User: The target is the 50S ribosome-binding protein YggL from Butyricimonas: MRKRLRKKLHKGEFQELGFSFEAVIKENVDDNGFDAWMNELGKLLNQMGLNMIGSVYSGVCGGTITRQQGRVTLKEWELLSAWLREHAQIFDQVTVGKLEDLWRDD

The starting minibinder is: SIKSIIFFFVVDPKNEEKLEEFLRELEELAKKEKVNINPEIFSNEDENWYMIRVKVESEEEIEEKVFEEIIEIMIDFIKKVSQ

Modelled complex:
Amino acid sequence: MRKRLRKKLHKGEFQELGFSFEAVIKENVDDNGFDAWMNELGKLLNQMGLNMIGSVYSGVCGGTITRQQGRVTLKEWELLSAWLREHAQIFDQVTVGKLEDLWRDD
Amino acid sequence: SIKSIIFFFVVDPKNEEKLEEFLRELEELAKKEKVNINPEIFSNEDENWYMIRVKVESEEEIEEKVFEEIIEIMIDFIKKVSQ
Repeated sequence: MRKRLRKKLHKGEFQELGFSFEAVIKENVDDNGFDAWMNELGKLLNQMGLNMIGSVYSGVCGGTITRQQGRVTLKEWELLSAWLREHAQIFDQVTVGKLEDLWRDD
Repeated sequence: SIKSIIFFFVVDPKNEEKLEEFLRELEELAKKEKVNINPEIFSNEDENWYMIRVKVESEEEIEEKVFEEIIEIMIDFIKKVSQ
């Protein structure tokens, strides 16, 4: 899913540099709890001019954060990495990927 | 069984016509593939933005091509609303 998503984002003219994250949702978190977290992330992304396409499947939330016109900067990555770890109360685990070229196959 | 996949992105609410076109495309896909596609739209009046969650549900196993088609529709929508 993530590899094919990166290829589709490239075809949609999204920029090359972005990052991904994965988070394991605690078993006791319902849709309302997850939606509240997602809304807070959405507010932050909107303020930063960033987009996200992600999925929740089998209790795992994954997302790819990118910008349509421009790149995700190292400073933005640091801010979002800190935010994701600080706002992880609904997750058992959060893993934040490095800034990378989203268009590589591997 | 029910499978749930959430795709979300932030859009300017002034693009309501493009949002309606996006929703129609999802409805057509749902009919074609015989799956239930439930887009949910979150808005915040103070923030002037929308976040869209798309849930896909079916009594049978959902084919990967359905999710790929949804992603293509979402990317096309993002392209149209991002100027």

Model: Every outcome is a prediction from a modeled interface, so structures and outcomes alike are computed, not measured.

User: Is the binder mutant Lys3Glu+Ile6Leu+Glu64Phe predicted to be deleterious to binding?

Model: No, it is predicted to be neutral, so the start remains the parent sequence. On the binder's first strand, Leu6 reaches target Phe34, while nearby Glu3 meets target Tyr57. Binder Phe64 finds no steady partner. The new contacts bring no net benefit.

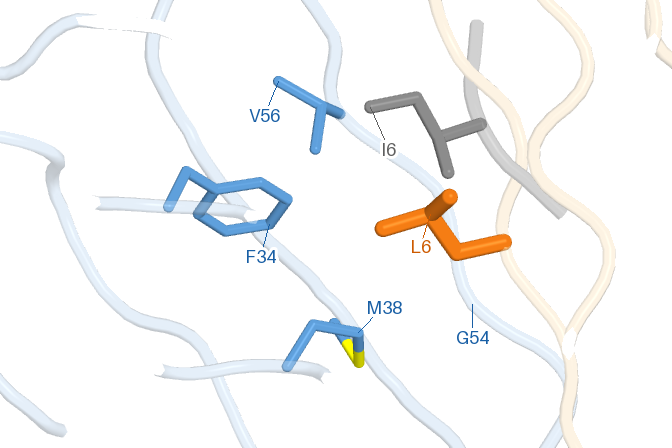
Ile6Leu, old side chain gray and new orange, with target Phe34, Met38 and Val56 in blue. The close-ups each come from a single predicted structure, whose polar contacts are dashed; the description keeps to bonds found in a majority of the models.

User: If we swap in Phe8Met+Asn44Gln+Trp49Tyr, does the modeled binder hold on any differently?

Model: Yes, it is predicted to lose hold, and its placement is uncertain. In the parent sequence, Phe8 on the first strand rests against target Met38, Met52 and Gly54, and loop residue Trp49 covers target Gly42, Lys43 and Asn46. Replacing either ring may cost packing.

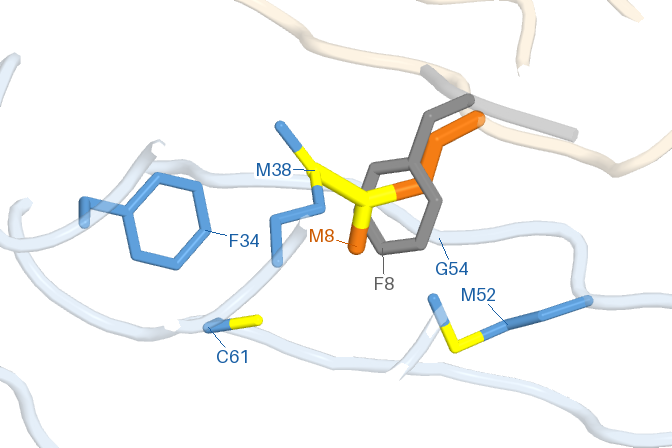
Phe8Met with target Phe34, Met38, Met52 and Gly54.

User: True or false: Trp49Tyr+Lys55Arg strengthens predicted binding.

Model: False; predicted binding gets weaker, with no reliable structure to explain why. The swaps shrink binder Trp49 and alter Lys55, which forms a salt bridge from the third strand to target Asp31. Trp49Tyr is suspect, but is not isolated.

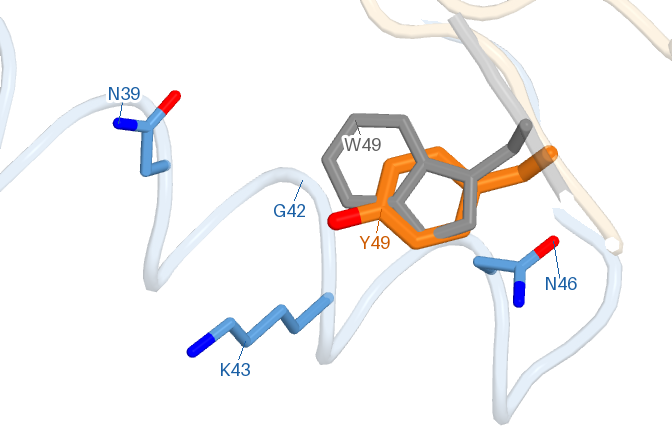
Trp49Tyr with target Gly42, Lys43 and Asn46.

User: How would Ser4Thr+Met51Leu+Ser82Gln change the binder's modeled engagement?

Model: It greatly strengthens predicted engagement and becomes the parent sequence. On the binder's second helix, Gln82 hydrogen-bonds to target Gln68, which the shorter serine only rests against. Binder Leu51 keeps methionine's contacts with target Met38 and Asn39, and binder Thr4 stays peripheral. Elsewhere, binder Phe8 gains target Phe34, and binder Asp12 and Trp49 hydrogen-bond to target Asn46. The interface seems to seat better, though no single swap can take the credit.

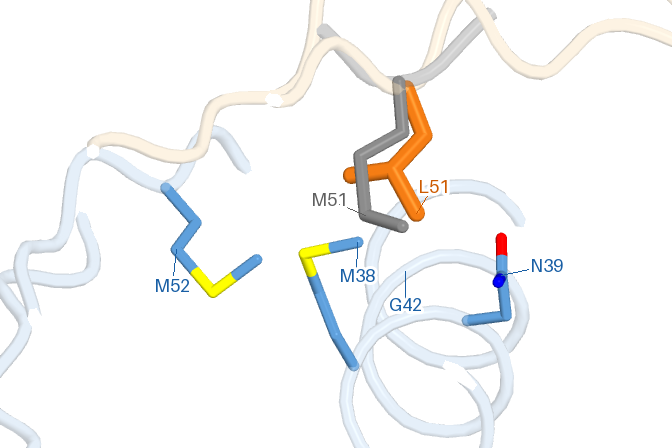
Met51Leu with target Met38, Asn39, Gly42 and Met52.

User: Would Ile2Thr+Ile6Phe+Phe8His strengthen the predicted grip?

Model: No, the predicted grip is far weaker. In the parent sequence, Ile6 and Phe8 form backbone hydrogen bonds with target Val56 and Gly54, pairing strand with strand. Now Phe6 pairs with target Gly54 and His8 with target Met52, a slip of two residues. Polar histidine may suit Phe8's hydrophobic site poorly. Binder Thr2 also only grazes target Tyr57.

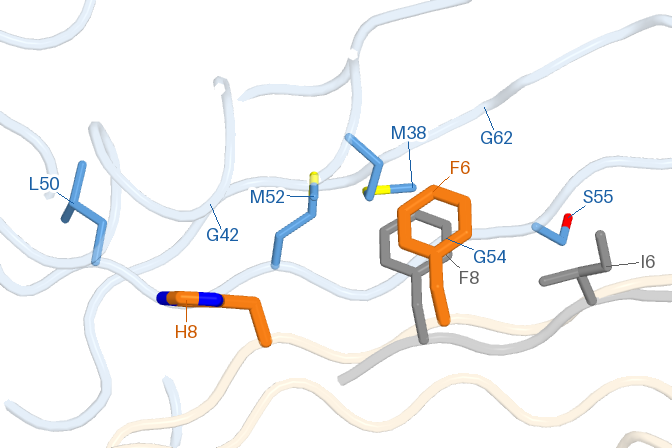
Phe8His and Ile6Phe, the old binder overlaid on the new pose, with target Met38, Met52 and Gly54.

User: Is Ile6Tyr+Ile71Tyr expected to be deleterious?

Model: Yes, it is deleterious to predicted binding. Binder Tyr6 adds a hydrogen bond to target Asp31, and Tyr71 on the binder's second helix trades target Lys8 for Leu9 and Ile53. However, binder Phe9 loses target Ile53, and binder Asp12 loses its bond to target Asn46. The larger rings may displace useful contacts.

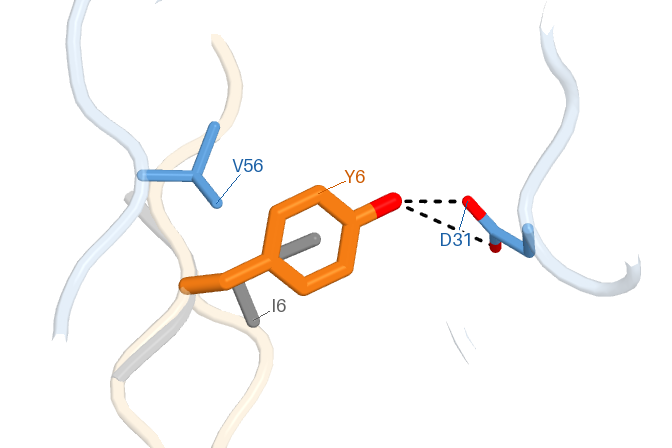
Ile6Tyr with target Asp31 and Val56.

User: With Lys55Asp+Phe67Leu+Glu72Lys swapped in, does the modeled hold change?

Model: Yes, it is predicted to lose much of its hold. Two charge reversals remove the salt bridges from binder Lys55 to target Asp31 and binder Glu72 to target Lys8, plausibly turning attraction into repulsion. The binder shifts, and its Leu67 only brushes target Leu5.

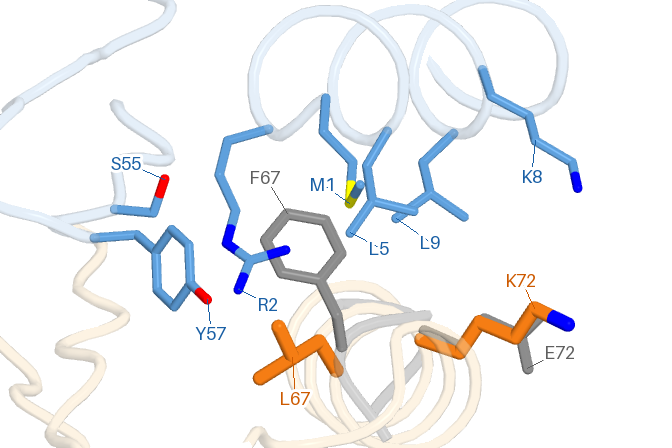
Phe67Leu and Glu72Lys with target Met1, Leu5, Lys8 and Leu9.

User: True or false: Ile6Phe+Phe8His strengthens computed binding.

Model: False; computed binding gets far weaker, and no dependable arrangement emerges. The pair is therefore harmful even without Ile2Thr. Losing binder Phe8's broad hydrophobic contact is a plausible cause, though the two swaps are not separated.

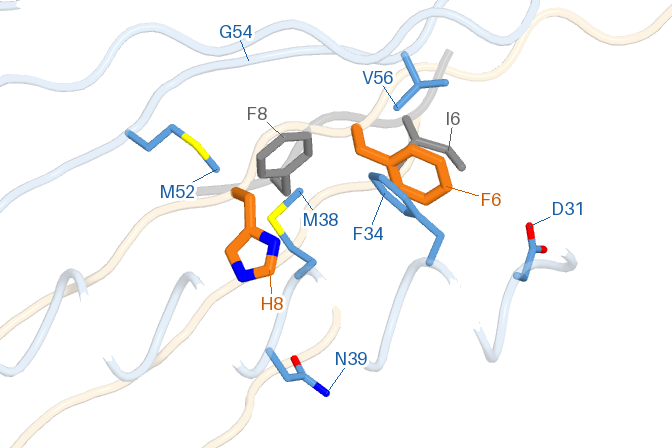
Phe8His and Ile6Phe with target Phe34, Met38, Met52 and Val56.

User: How would Leu51Ile+Met74His+Lys79Leu change predicted engagement?

Model: It sharply weakens predicted engagement, leaving the new contacts unknown. In the parent sequence, Leu51 lies against target Met38 and Asn39, while the binder's helical Met74 and Lys79 meet target Ile53 and Gly12, respectively. Different branching at 51 or a polar ring at 74 could spoil that fit.

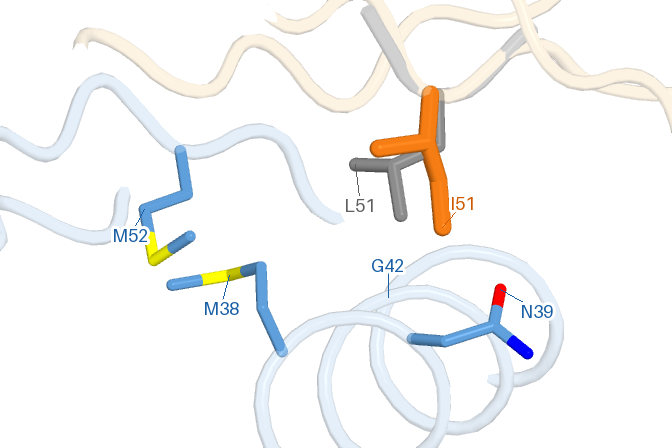
Leu51Ile with target Met38, Asn39, Gly42 and Met52.

User: Would Phe7Trp+Phe42Tyr+Arg53Leu strengthen the modeled grip?

Model: No, the modeled grip weakens greatly, and the binder cannot be placed with confidence. Leucine cannot keep binder Arg53's salt bridge to target Asp35. The other swaps enlarge rings already touching the target, Phe7 at target Ser55 and Phe42 at target Asp35 and Met38, so crowding may contribute.

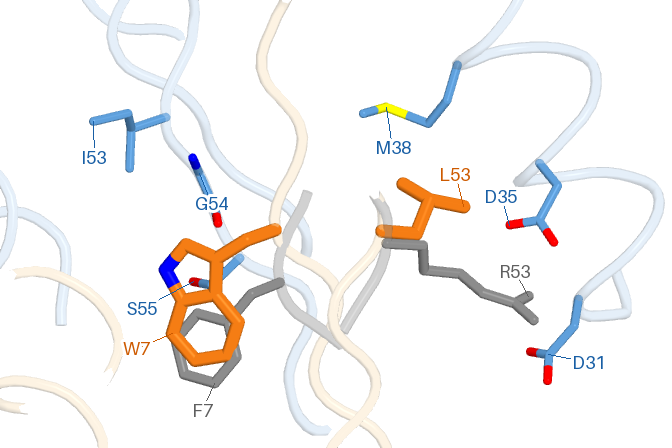
Phe7Trp and Arg53Leu with target Asp35, Met38 and Ser55.

User: Is Phe42Leu+Ile75Glu deleterious in the predictions?

Model: Yes, it is predicted to be strongly deleterious. Binder Ile75 nestles against target Lys8, Leu9 and Phe14, whereas glutamate there only skims target Leu5; a charge probably suits this largely nonpolar patch poorly. On the binder's second strand, Leu42 loses target Met38. The hydrogen bonds to target Asn46 also disappear.

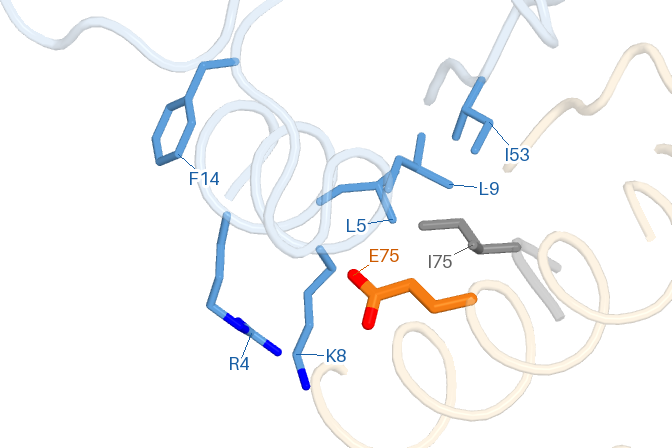
Ile75Glu with target Leu5, Lys8, Leu9 and Phe14.

User: If we swap in Phe9Leu+Arg53Lys+Phe67Gly, is the predicted hold any different?

Model: Not really; it is predicted to hold about as before, and the parent sequence stays. Binder Leu9 still touches target Ile53, and binder Lys53 keeps the bridge to target Asp35, so similar chemistry seems sufficient. Binder Gly67 loses target Met1, suggesting that the ring is dispensable. Binder Lys55's bridge to target Asp31 also goes without evident cost.

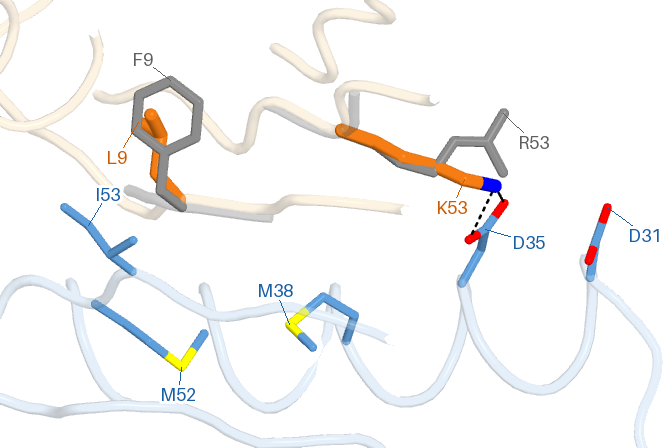
Arg53Lys and Phe9Leu with target Asp35, Met38 and Ile53.

User: True or false: Ile6Phe+Phe42Leu strengthens predicted binding.

Model: False; predicted binding gets much weaker. Binder Phe6 reaches target Phe34, but the pose moves and its backbone partner changes from target Val56 to Gly54. Binder Leu42 loses target Met38 and scarcely meets Asp35. Both mutants with Phe42Leu fare badly, suggesting that this ring helps seat the binder.

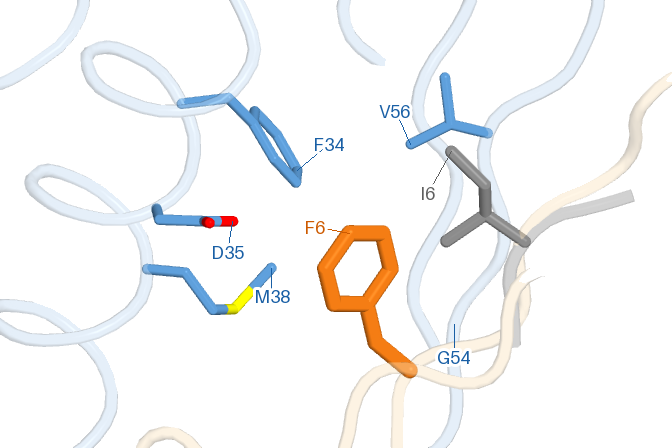
Ile6Phe, the old binder overlaid on the new pose, with target Phe34, Gly54 and Val56.

User: How would Ile6Ala+Phe7Asn+Glu68Tyr change computed engagement?

Model: It weakens computed engagement severely, with no trustworthy pose. Alanine and asparagine favor strands less than the residues they replace, which may undermine pairing around target Ser55 and Val56. Tyrosine also lacks the charge for binder Glu68's salt bridge to target Arg4.

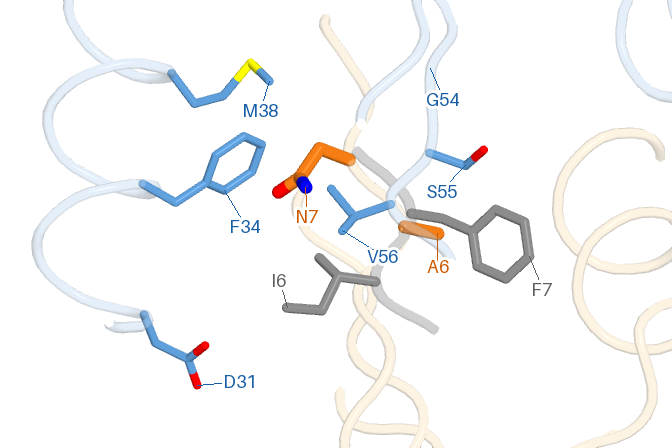
Phe7Asn and Ile6Ala with target Phe34, Ser55 and Val56.

User: Would Ile6Phe+Phe67Leu strengthen the predicted grip?

Model: Yes, it strengthens predicted binding and becomes the parent sequence. Binder Phe6 adds aromatic packing against target Phe34 while keeping its backbone bond to target Val56, and binder position 67 moves from target Met1 to Leu5. Both swaps also occur in much poorer mutants, so their company matters. Phe6 plausibly helps when the strand stays in register, as it does here with Phe8 and Phe42 intact.

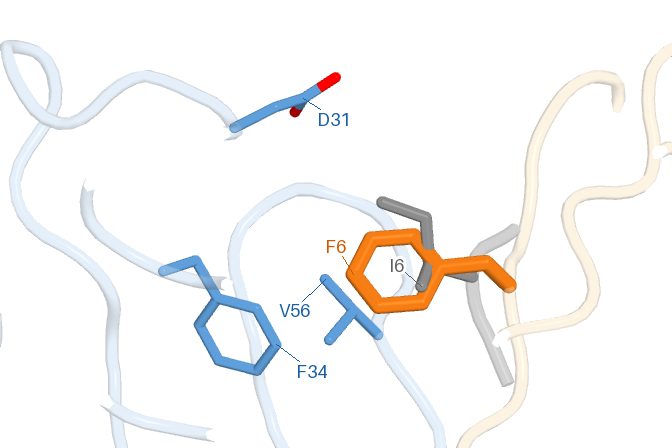
Ile6Phe with target Asp31, Phe34 and Val56.

User: Is Ser1Leu+Thr4Tyr+Phe7Asn predicted to be deleterious?

Model: Yes, predicted binding suffers badly. The strand slips: binder Asn7 pairs with target Gly54, and binder Ile5 takes over the backbone bond to target Val56. Binder Phe6 leaves target Phe34. At target Tyr57, binder Tyr4 gains contact and Leu1 loses it. Binder Phe7 may help set the register, though its swap is not isolated.

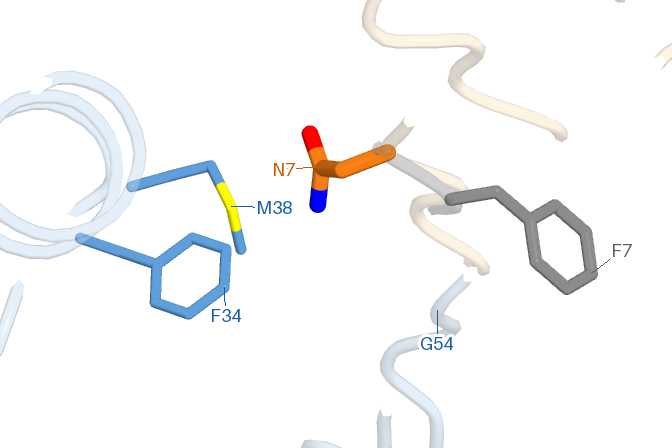
Phe7Asn, the old binder overlaid on the new pose, with target Phe34, Met38 and Gly54.

User: If we swap in Phe6Leu+Phe9Ser+Trp49Tyr, does the modeled binder hold on differently?

Model: Yes, its modeled hold is far weaker. Binder Leu6 loses target Phe34 and the backbone bond to Val56. Binder Ser9 trades packing against target Ile53 for a hydrogen bond to target Met52's backbone. Binder Tyr49 keeps tryptophan's neighbors but not its hydrogen bond to target Asn46. Lost hydrophobic packing along the strand probably contributes.

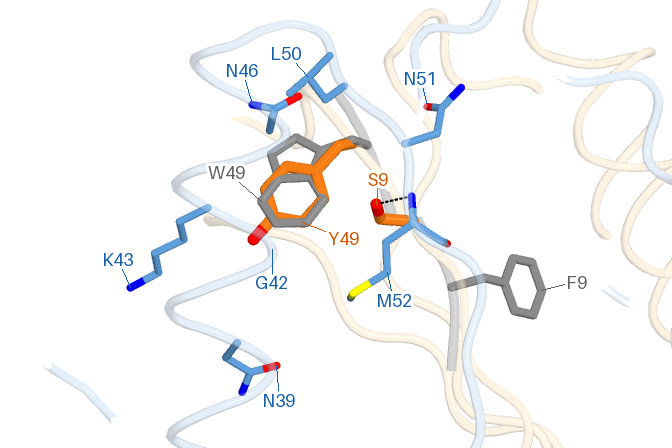
Trp49Tyr and Phe9Ser with target Gly42, Lys43, Asn46 and Met52.

User: True or false: Ile5Phe+Val10Pro strengthens predicted binding.

Model: False; predicted binding gets far weaker. Binder Val10 pairs with the backbone of target Met52, and proline, lacking an amide hydrogen, probably disrupts that pairing. The binder shifts, with Pro10 beside target Gly49 and Thr4 replacing Phe6 opposite target Val56. Binder Phe5 keeps target Ser55 but loses Tyr57.

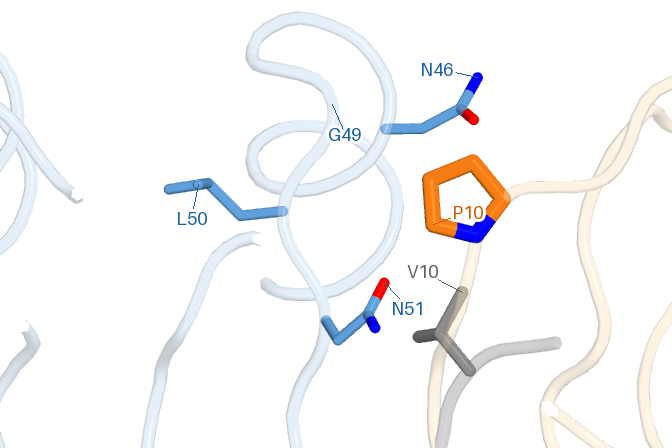
Val10Pro, the old binder overlaid on the new pose, with target Asn46, Gly49 and Asn51.

User: Which design is best overall?

Model: The one carrying Ser4Thr+Ile6Phe+Met51Leu+Phe67Leu+Ser82Gln, which has a confidently modeled interface and is predicted to bind far better than the start: SIKTIFFFFVVDPKNEEKLEEFLRELEELAKKEKVNINPEIFSNEDENWYLIRVKVESEEEIEEKVLEEIIEIMIDFIKKVQQ

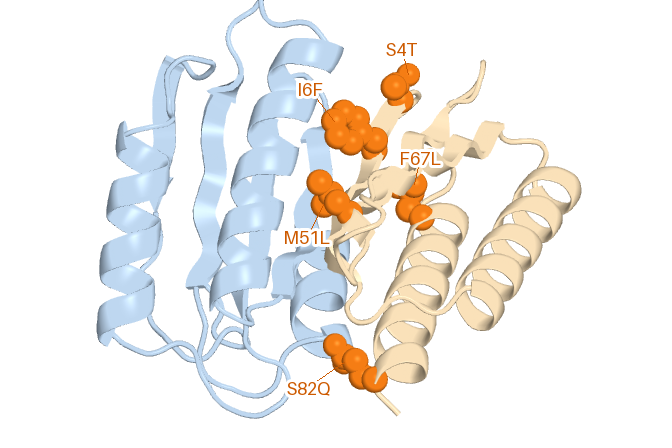
The final complex, target pale blue and binder pale orange, with side chains that differ from the start as orange spheres.

User: What does this target want from a binder?

Model: The predictions favor a strand paired in register, with binder positions 6, 8 and 10 bonded to the backbones of target Val56, Gly54 and Met52. Its side chains are best kept hydrophobic: Phe6 against target Phe34, Phe7 over target Ser55, Phe8 among target Phe34, Met38 and Met52, and phenylalanine or leucine at 9 against target Ile53.

Around that strand, they favor binder Phe42 and Leu51 on target Met38, binder Trp49 and Asp12 hydrogen-bonding to target Asn46, and a positive residue at binder 53 facing target Asp35. On the binder's second helix, the favored pattern is nonpolar residues at 67, 71, 74 and 75, glutamates at 68 and 72 for target Arg4 and Lys8, and glutamine at 82 for target Gln68.

The predictions disfavor proline or polar replacements in the middle of the pairing strand, smaller side chains at binder 42 or 49, a charge at 75, and reversed charges at the salt bridges. Because the swaps come in groups, each preference is an inference, but added contacts repeatedly fail to improve predicted binding when the strand slips out of register.